Designing a minibinder against an ASCH domain-containing protein

Target sequence: MKLKVGDKVTVRKDLKTGRYGNDLVFPEMLDCKGVTTSIKKIHSNGAIEIIGSSWYWTPEMFEETPSEITLEIGYRHSLDTIVQTSSQTVIDDDYAYENACEQFLEEYMKDYNSVENIHICFVREAVENA

Starting binder: RSASYEIEGGELYFNLTSSGKLYAVIVYKGVSYLYRVSEDAKAKMLFLLGYASNEDISEAKKIVEEAAKEFLKEVKEEQQ

The two are predicted to dock like this:
Amino acid sequence: MKLKVGDKVTVRKDLKTGRYGNDLVFPEMLDCKGVTTSIKKIHSNGAIEIIGSSWYWTPEMFEETPSEITLEIGYRHSLDTIVQTSSQTVIDDDYAYENACEQFLEEYMKDYNSVENIHICFVREAVENA
Amino acid sequence: RSASYEIEGGELYFNLTSSGKLYAVIVYKGVSYLYRVSEDAKAKMLFLLGYASNEDISEAKKIVEEAAKEFLKEVKEEQQ
């Protein structure tokens, strides 16, 4: 696994105490299971710092790919129109909701060349097989 | 858990995520706002779409925070 500063990583959902590569997971680190964040620093010995933790991590403590989430954005062209929906898939980090809104607006702007007459009415987790 | 509310001058939608985070979207005087709402019903603006005065931003936040108190109360009652 090739990692660099700024990469998004997800802490393994099955993380347990014990050895992962050249370092140990302690019980206090388990609060981070499944959390998606960014690499803050990689030390010369390979130890990794992530945003939101004071611990040192190893690549083996992360999922192979960062987790994604699909969010449903409800929008209207005006208050008089029915609500339309757009599905936006983004990395499931602490900024997923605002990133989904920004991604939606970028796509909308490309298609319509304006965002003047649009309101975002809701953002929610997509309902699978609903 | 989600809930929609009709408000004076707009609408309000809450989404409590599967991880326990509370988000609110309010449309107020033609502006859409996204808030992150804490467990004590304090709101932090994350995003807005449109132009809003500082007065309108402050009022939208108050509406979200007051409604969030009621939403969170209902959530807690359902957990009993």

All structures and effects on binding described here come from computation, and none has been measured.

Trial 1. E11->D + Y13->V is predicted to weaken binding greatly. In strand 2 of the starting binder, E11 forms a salt bridge with target R76, while Y13 lies against target F122 and R124 and hydrogen-bonds to the latter. The variant has no reliable placement, perhaps because both replacements are too short to reach those partners. The starting design remains the baseline.

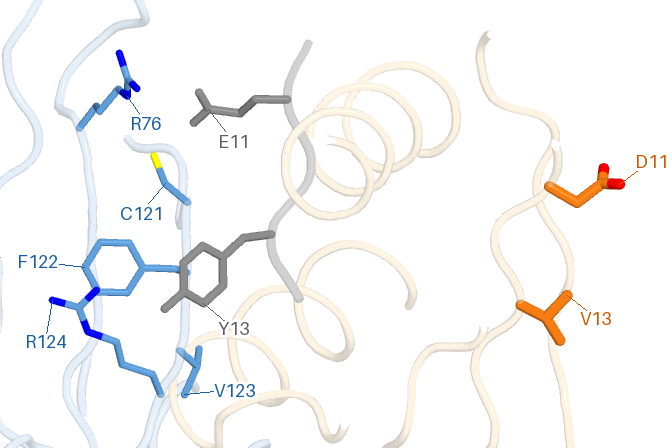
E11->D + Y13->V overlaid on the baseline pose near target R76, F122 and R124, with old side chains gray, new ones orange and target residues blue. Each close-up shows one of several predicted models, with close polar atoms joined by dashes; a bond that most other predictions lack is treated as absent in the text.

Trial 2. With S32->H + F47->Y, the modelled interaction gets much weaker. Binder S32 hydrogen-bonds to the backbone of target I120, and F47 rests on C101, E102 and L105 of a target helix. A bulky histidine or the added tyrosine hydroxyl may fit these sites poorly, but the pose is too uncertain to tell.

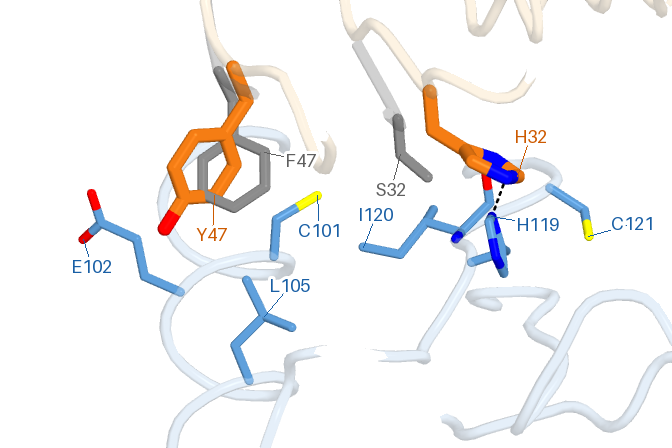
S32->H + F47->Y beside target C101, L105 and I120.

Trial 3. L34->K + L46->N sharply weakens predicted binding. Binder L34, in strand 4, covers target Y97 and E98, and L46, in strand 5, also touches E98. The variant finds no convincing pose, possibly because it gives up this nonpolar cover on the target helix.

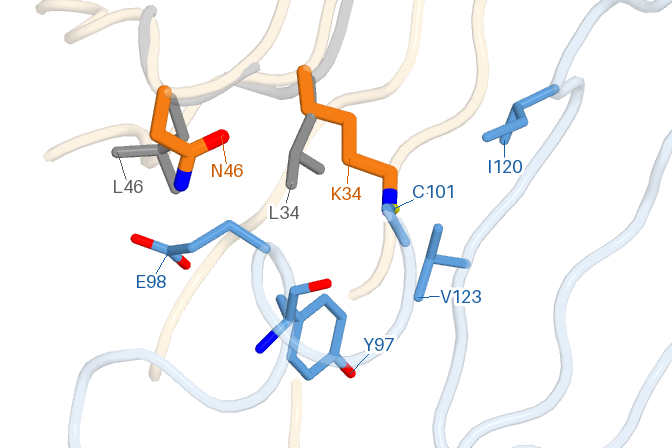
L34->K + L46->N superimposed on the baseline pose, with target Y97 and E98.

Trial 4. E11->K + L46->F is predicted to weaken binding. Binder F46 touches target Y97 as well as E98, but K11 loses the salt bridge to target R76 and finds no lasting partner. Nearby contacts shift too, with binder L34 trading target Y97 for I120. The charge reversal is a plausible cause, though it is not tested alone.

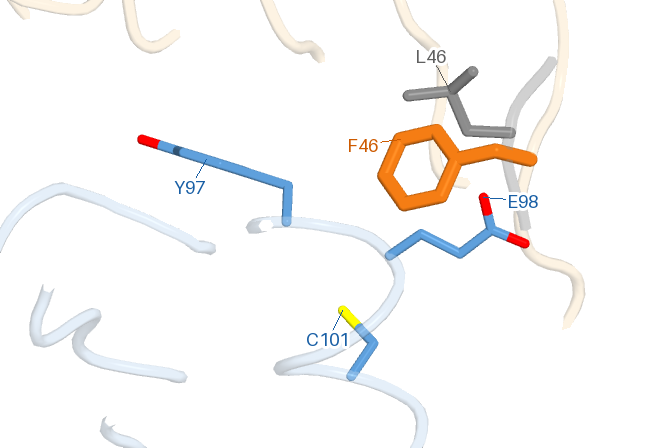
L46->F next to target Y97, E98 and C101.

Trial 5. The modelled interaction gets far weaker with G30->E + L34->V. Binder G30 sits in a loop that only grazes target H119, and glutamate may restrict that loop's shape. Valine probably reaches less far than L34 toward target Y97 and E98. Without a dependable pose, neither idea can be checked.

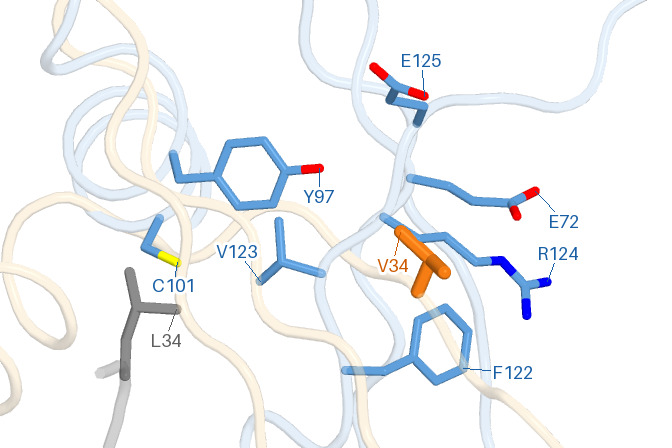
L34->V placed on the baseline pose, near target Y97, C101 and V123.

Trial 6. L34->Q + L46->G is expected to weaken binding severely. The binder again loses both leucines facing target Y97 and E98, and its placement becomes uncertain. Glutamine is polar, while glycine offers no side chain and tends to destabilize a strand.

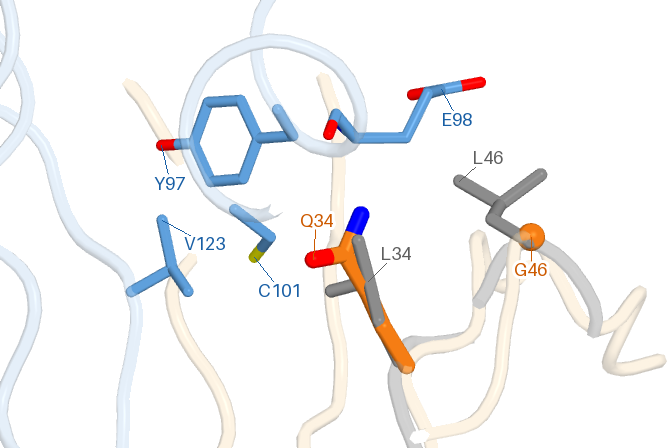
L34->Q + L46->G overlaid on the baseline pose, with target Y97 and E98.

Trial 7. Y13->W + Y23->W makes the modelled interaction much weaker. Binder Y13 meets target F122 and R124, and Y23, in strand 3, leans on target Y97. No clear binding mode emerges. Tryptophan is still aromatic, but it may be too large here, and it lacks the tyrosine hydroxyl.

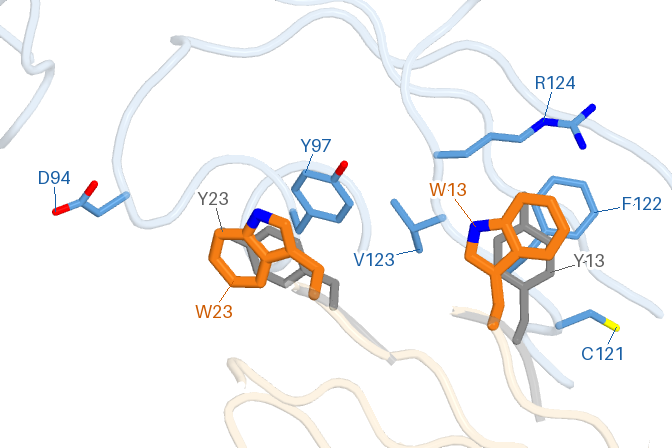
Y13->W + Y23->W among target Y97, F122 and R124.

Trial 8. A large weakening of binding is predicted for Y13->W + L49->E. Binder L49, in strand 5, nestles against target L105, I118 and I120, where a negative charge would probably be costly to bury. The pose is unreliable, however, and the tryptophan could also be responsible.

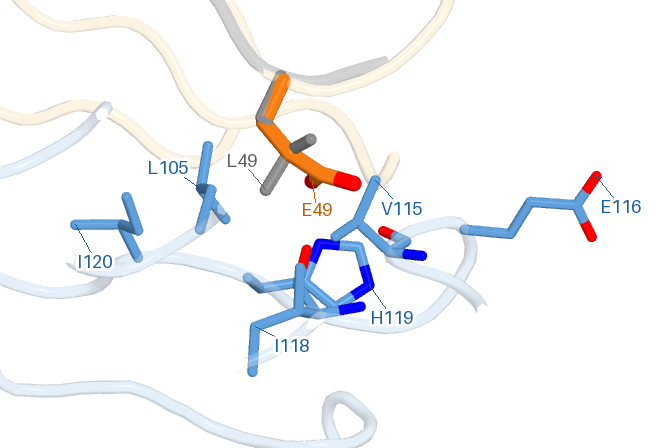
L49->E near target L105, I118 and I120.

Trial 9. Y13->V + T17->W is predicted to weaken binding substantially. Binder W17 keeps the threonine's contacts with target Y97 and E125 and adds target L71. V13 still touches target F122 but lets go of R124, and binder N15 loses its hydrogen bond to target Y97. The extra aromatic surface apparently cannot make up for these losses along strand 2.

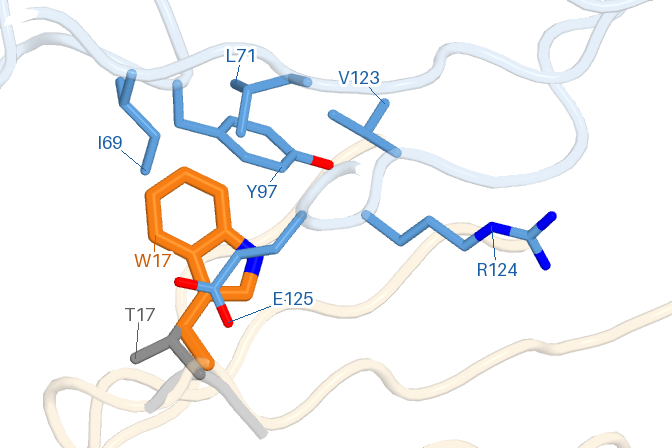
T17->W with target L71, Y97 and E125.

Trial 10. Under E11->Y + L46->M, the modelled interaction gets far weaker and the pose becomes doubtful. Methionine is a mild replacement for the binder leucine beside target E98, whereas tyrosine cannot form the salt bridge with target R76. That suggests, without proving, that position 11 needs its glutamate.

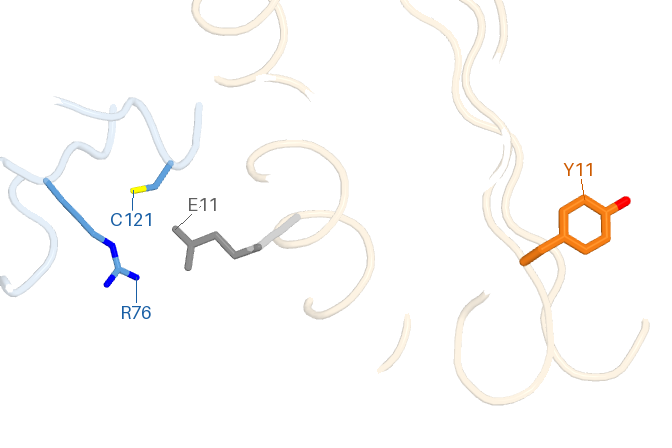
E11->Y superimposed on the baseline pose, beside target R76 and C121.

Trial 11. Y23->M + G30->W greatly weakens predicted binding. The binder loses the ring that rests on target Y97 and gains a very large side chain in the loop near target H119. Either could disturb the fit, and no trustworthy pose is available to separate them.

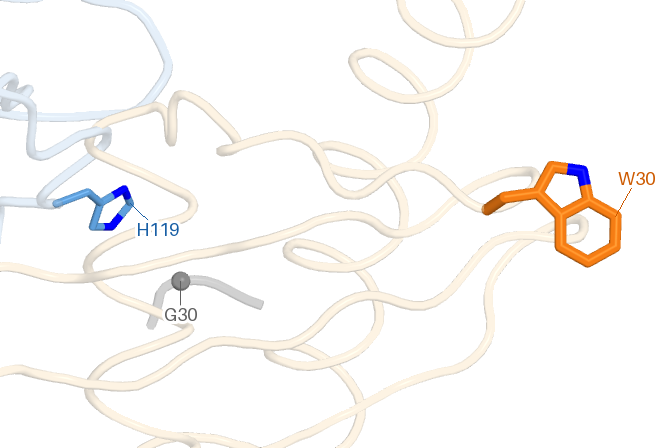
G30->W placed on the baseline pose, near target H119.

Trial 12. S18->I + S32->N is predicted to weaken binding by a wide margin. Binder S18, in a loop, hydrogen-bonds to target E125, and S32 to the backbone of target I120. The variant's position is unresolved. Asparagine can donate a hydrogen bond but may be too long at 32, and branched isoleucine may strain the loop.

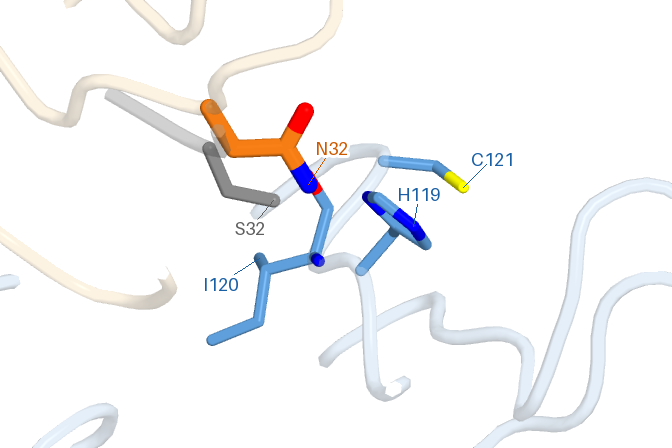
S32->N alongside target H119, I120 and C121.

Trial 13. The modelled interaction gets much weaker with Y13->N + V25->R. Binder V25, in strand 3, sits against the target strand from I120 to V123. A long, charged arginine probably suits this largely nonpolar stretch badly, and asparagine removes the ring beside target F122. No credible pose results.

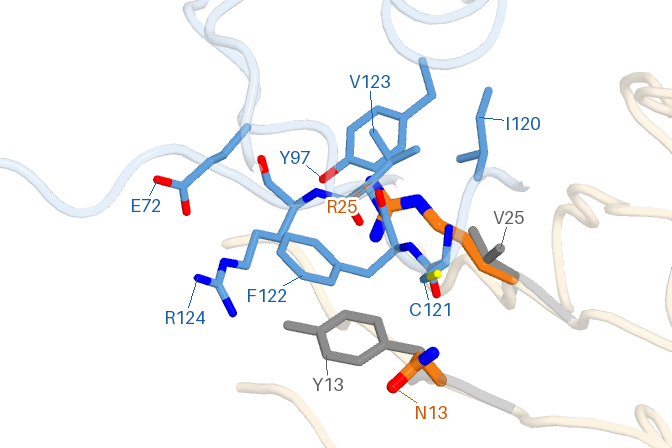
Y13->N + V25->R overlaid on the baseline pose, along target I120 to R124.

Trial 14. N15->D + S19->K is predicted to strengthen binding. Binder D15 keeps the asparagine's hydrogen bond to target Y97 and its contact with R124, whose positive charge may favor an acid. Loop residue S19 has no regular partner, but K19 forms a salt bridge with target D92. Binder G30 also gains a backbone hydrogen bond to target H119. Better charge matching is a likely explanation, though the credit cannot be divided. Both swaps enter the baseline.

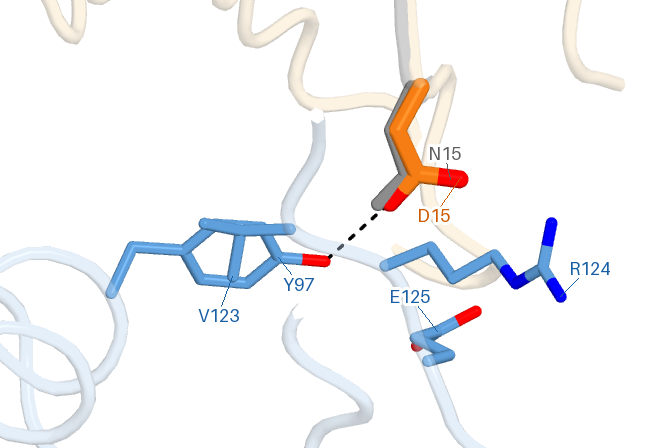
N15->D with target Y97, R124 and E125.

Trial 15. On this new baseline, S2->F + S18->K is expected to weaken binding greatly. Binder S2, in strand 1, has no steady contact with the target, while S18 hydrogen-bonds to target E125. The variant cannot be placed with confidence, and the contacts leave the size of the loss unexplained.

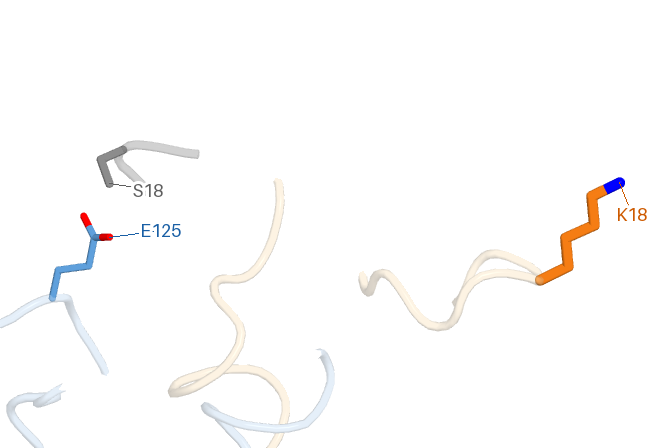
S18->K superimposed on the baseline pose, beside target E125.

Trial 16. S2->F + A68->G makes the modelled interaction far weaker and leaves the pose uncertain. Neither binder position touches the target consistently in the baseline, so contacts offer no explanation. A68 lies in the binder's helix, which glycine could destabilize.

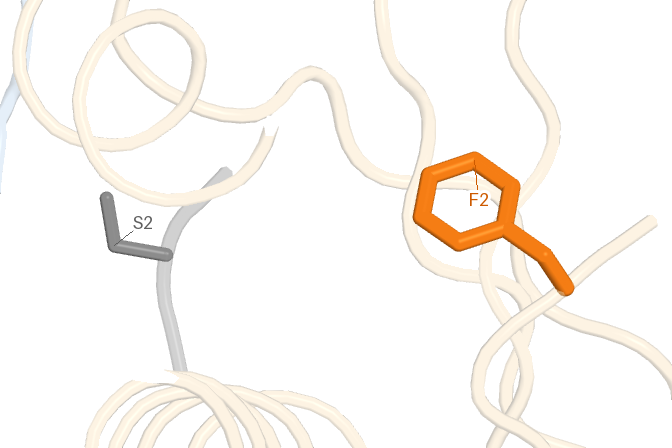
S2->F placed on the baseline pose, with no target residue near enough to be drawn.

Trial 17. With L46->R + L49->Q, the modelled interaction gets stronger. Binder R46 still lies against target E98, and now forms salt bridges with D94 and E98 and a hydrogen bond to the D94 backbone. Q49 stays against target L105 and exchanges the leucine's other packing for hydrogen bonds to the backbone of target V115, I118 and I120. Unlike glutamate, its neutral amide can both donate and accept such bonds. Polar side chains seem to work here when they find matching partners, although neither swap is tested alone. Both join the baseline.

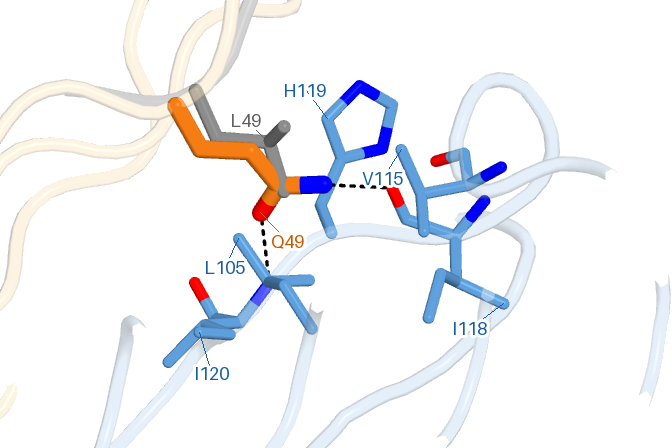
L49->Q among target L105, V115, I118 and I120.

Trial 18. S2->F + S18->K, repeated on the updated baseline, leaves predicted binding about the same. Binder F2 reaches target F122 and R124, while Y13 loses its hold on R124. K18 keeps the backbone hydrogen bond to target E125 but not the serine's other one, and binder D15 comes near the like charge of E125. Gains and losses may cancel, and the contrast with trial 15 suggests that a pair's effect depends on the rest of the interface. The swaps are not kept.

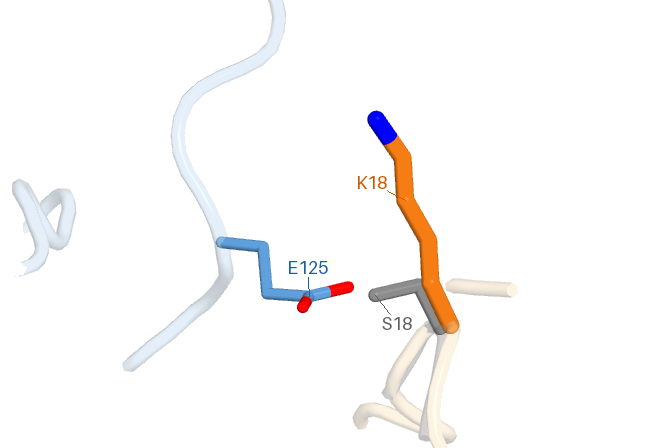
S18->K next to target E125.

Trial 19. G10->E + F47->Q is predicted to weaken binding markedly, with no reliable pose. Binder G10, in strand 2, only brushes target L79, but F47 spreads across target E98, C101, E102 and L105. Losing that ring is a likely cause, though the glutamate may contribute.

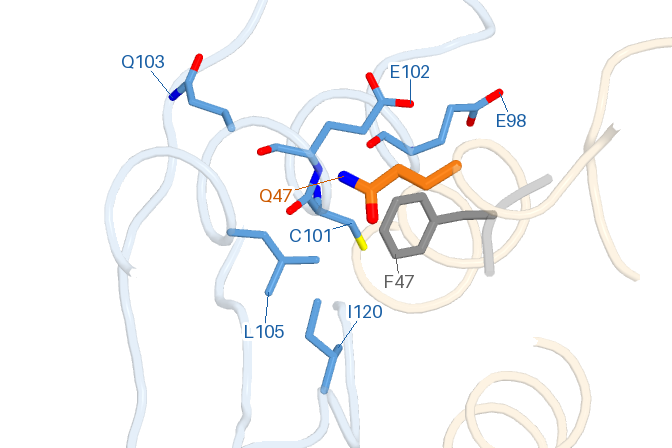
F47->Q overlaid on the baseline pose, with target E98, C101, E102 and L105.

The best design overall comes from trial 17. It carries N15->D + S19->K + L46->R + L49->Q, has a confidently modelled interface and is predicted to bind more strongly than the starting design.

Final binder: RSASYEIEGGELYFDLTSKGKLYAVIVYKGVSYLYRVSEDAKAKMRFLQGYASNEDISEAKKIVEEAAKEFLKEVKEEQQ

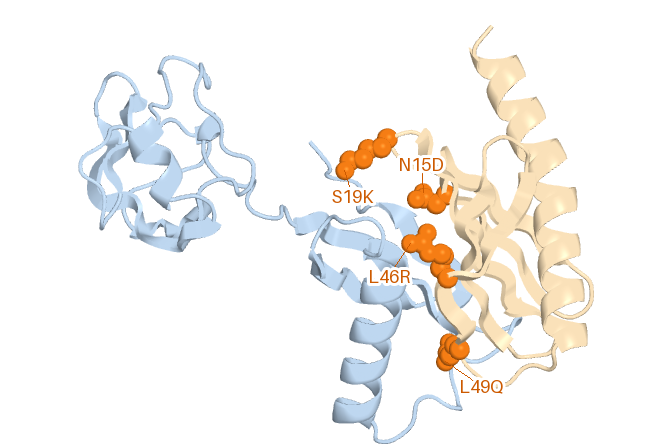
The whole final complex, with the target pale blue, the binder pale orange and side chains that differ from the start as orange spheres.

The predictions favor a binder whose sheet covers the target's H119 to E125 strand and its Y97 to L105 helix. Nonpolar and aromatic side chains carry much of this contact: binder V25 and V27 on the strand, Y13 at target F122 and R124, Y23 and L34 at target Y97, and F47 on the helix. Around them, the favored design matches charges, with binder E11 facing target R76, D15 near R124, and K19, K21 and R46 facing the acidic patch of D92, D94 and E98. Binder S32 and Q49 supply neutral hydrogen bonding to the target backbone around I120.

Because the swaps all come in pairs, lessons about single positions are tentative. The predictions argue against replacing binder E11, Y13, L34 or F47, even with similar residues, and against enlarging G30 or S32. They also disfavor an arginine at binder position 25, an acid at 49 and a glycine at 68 in the helix. Added bulk brings no predicted gain, whereas both improving pairs add salt bridges or hydrogen bonds while keeping the central packing.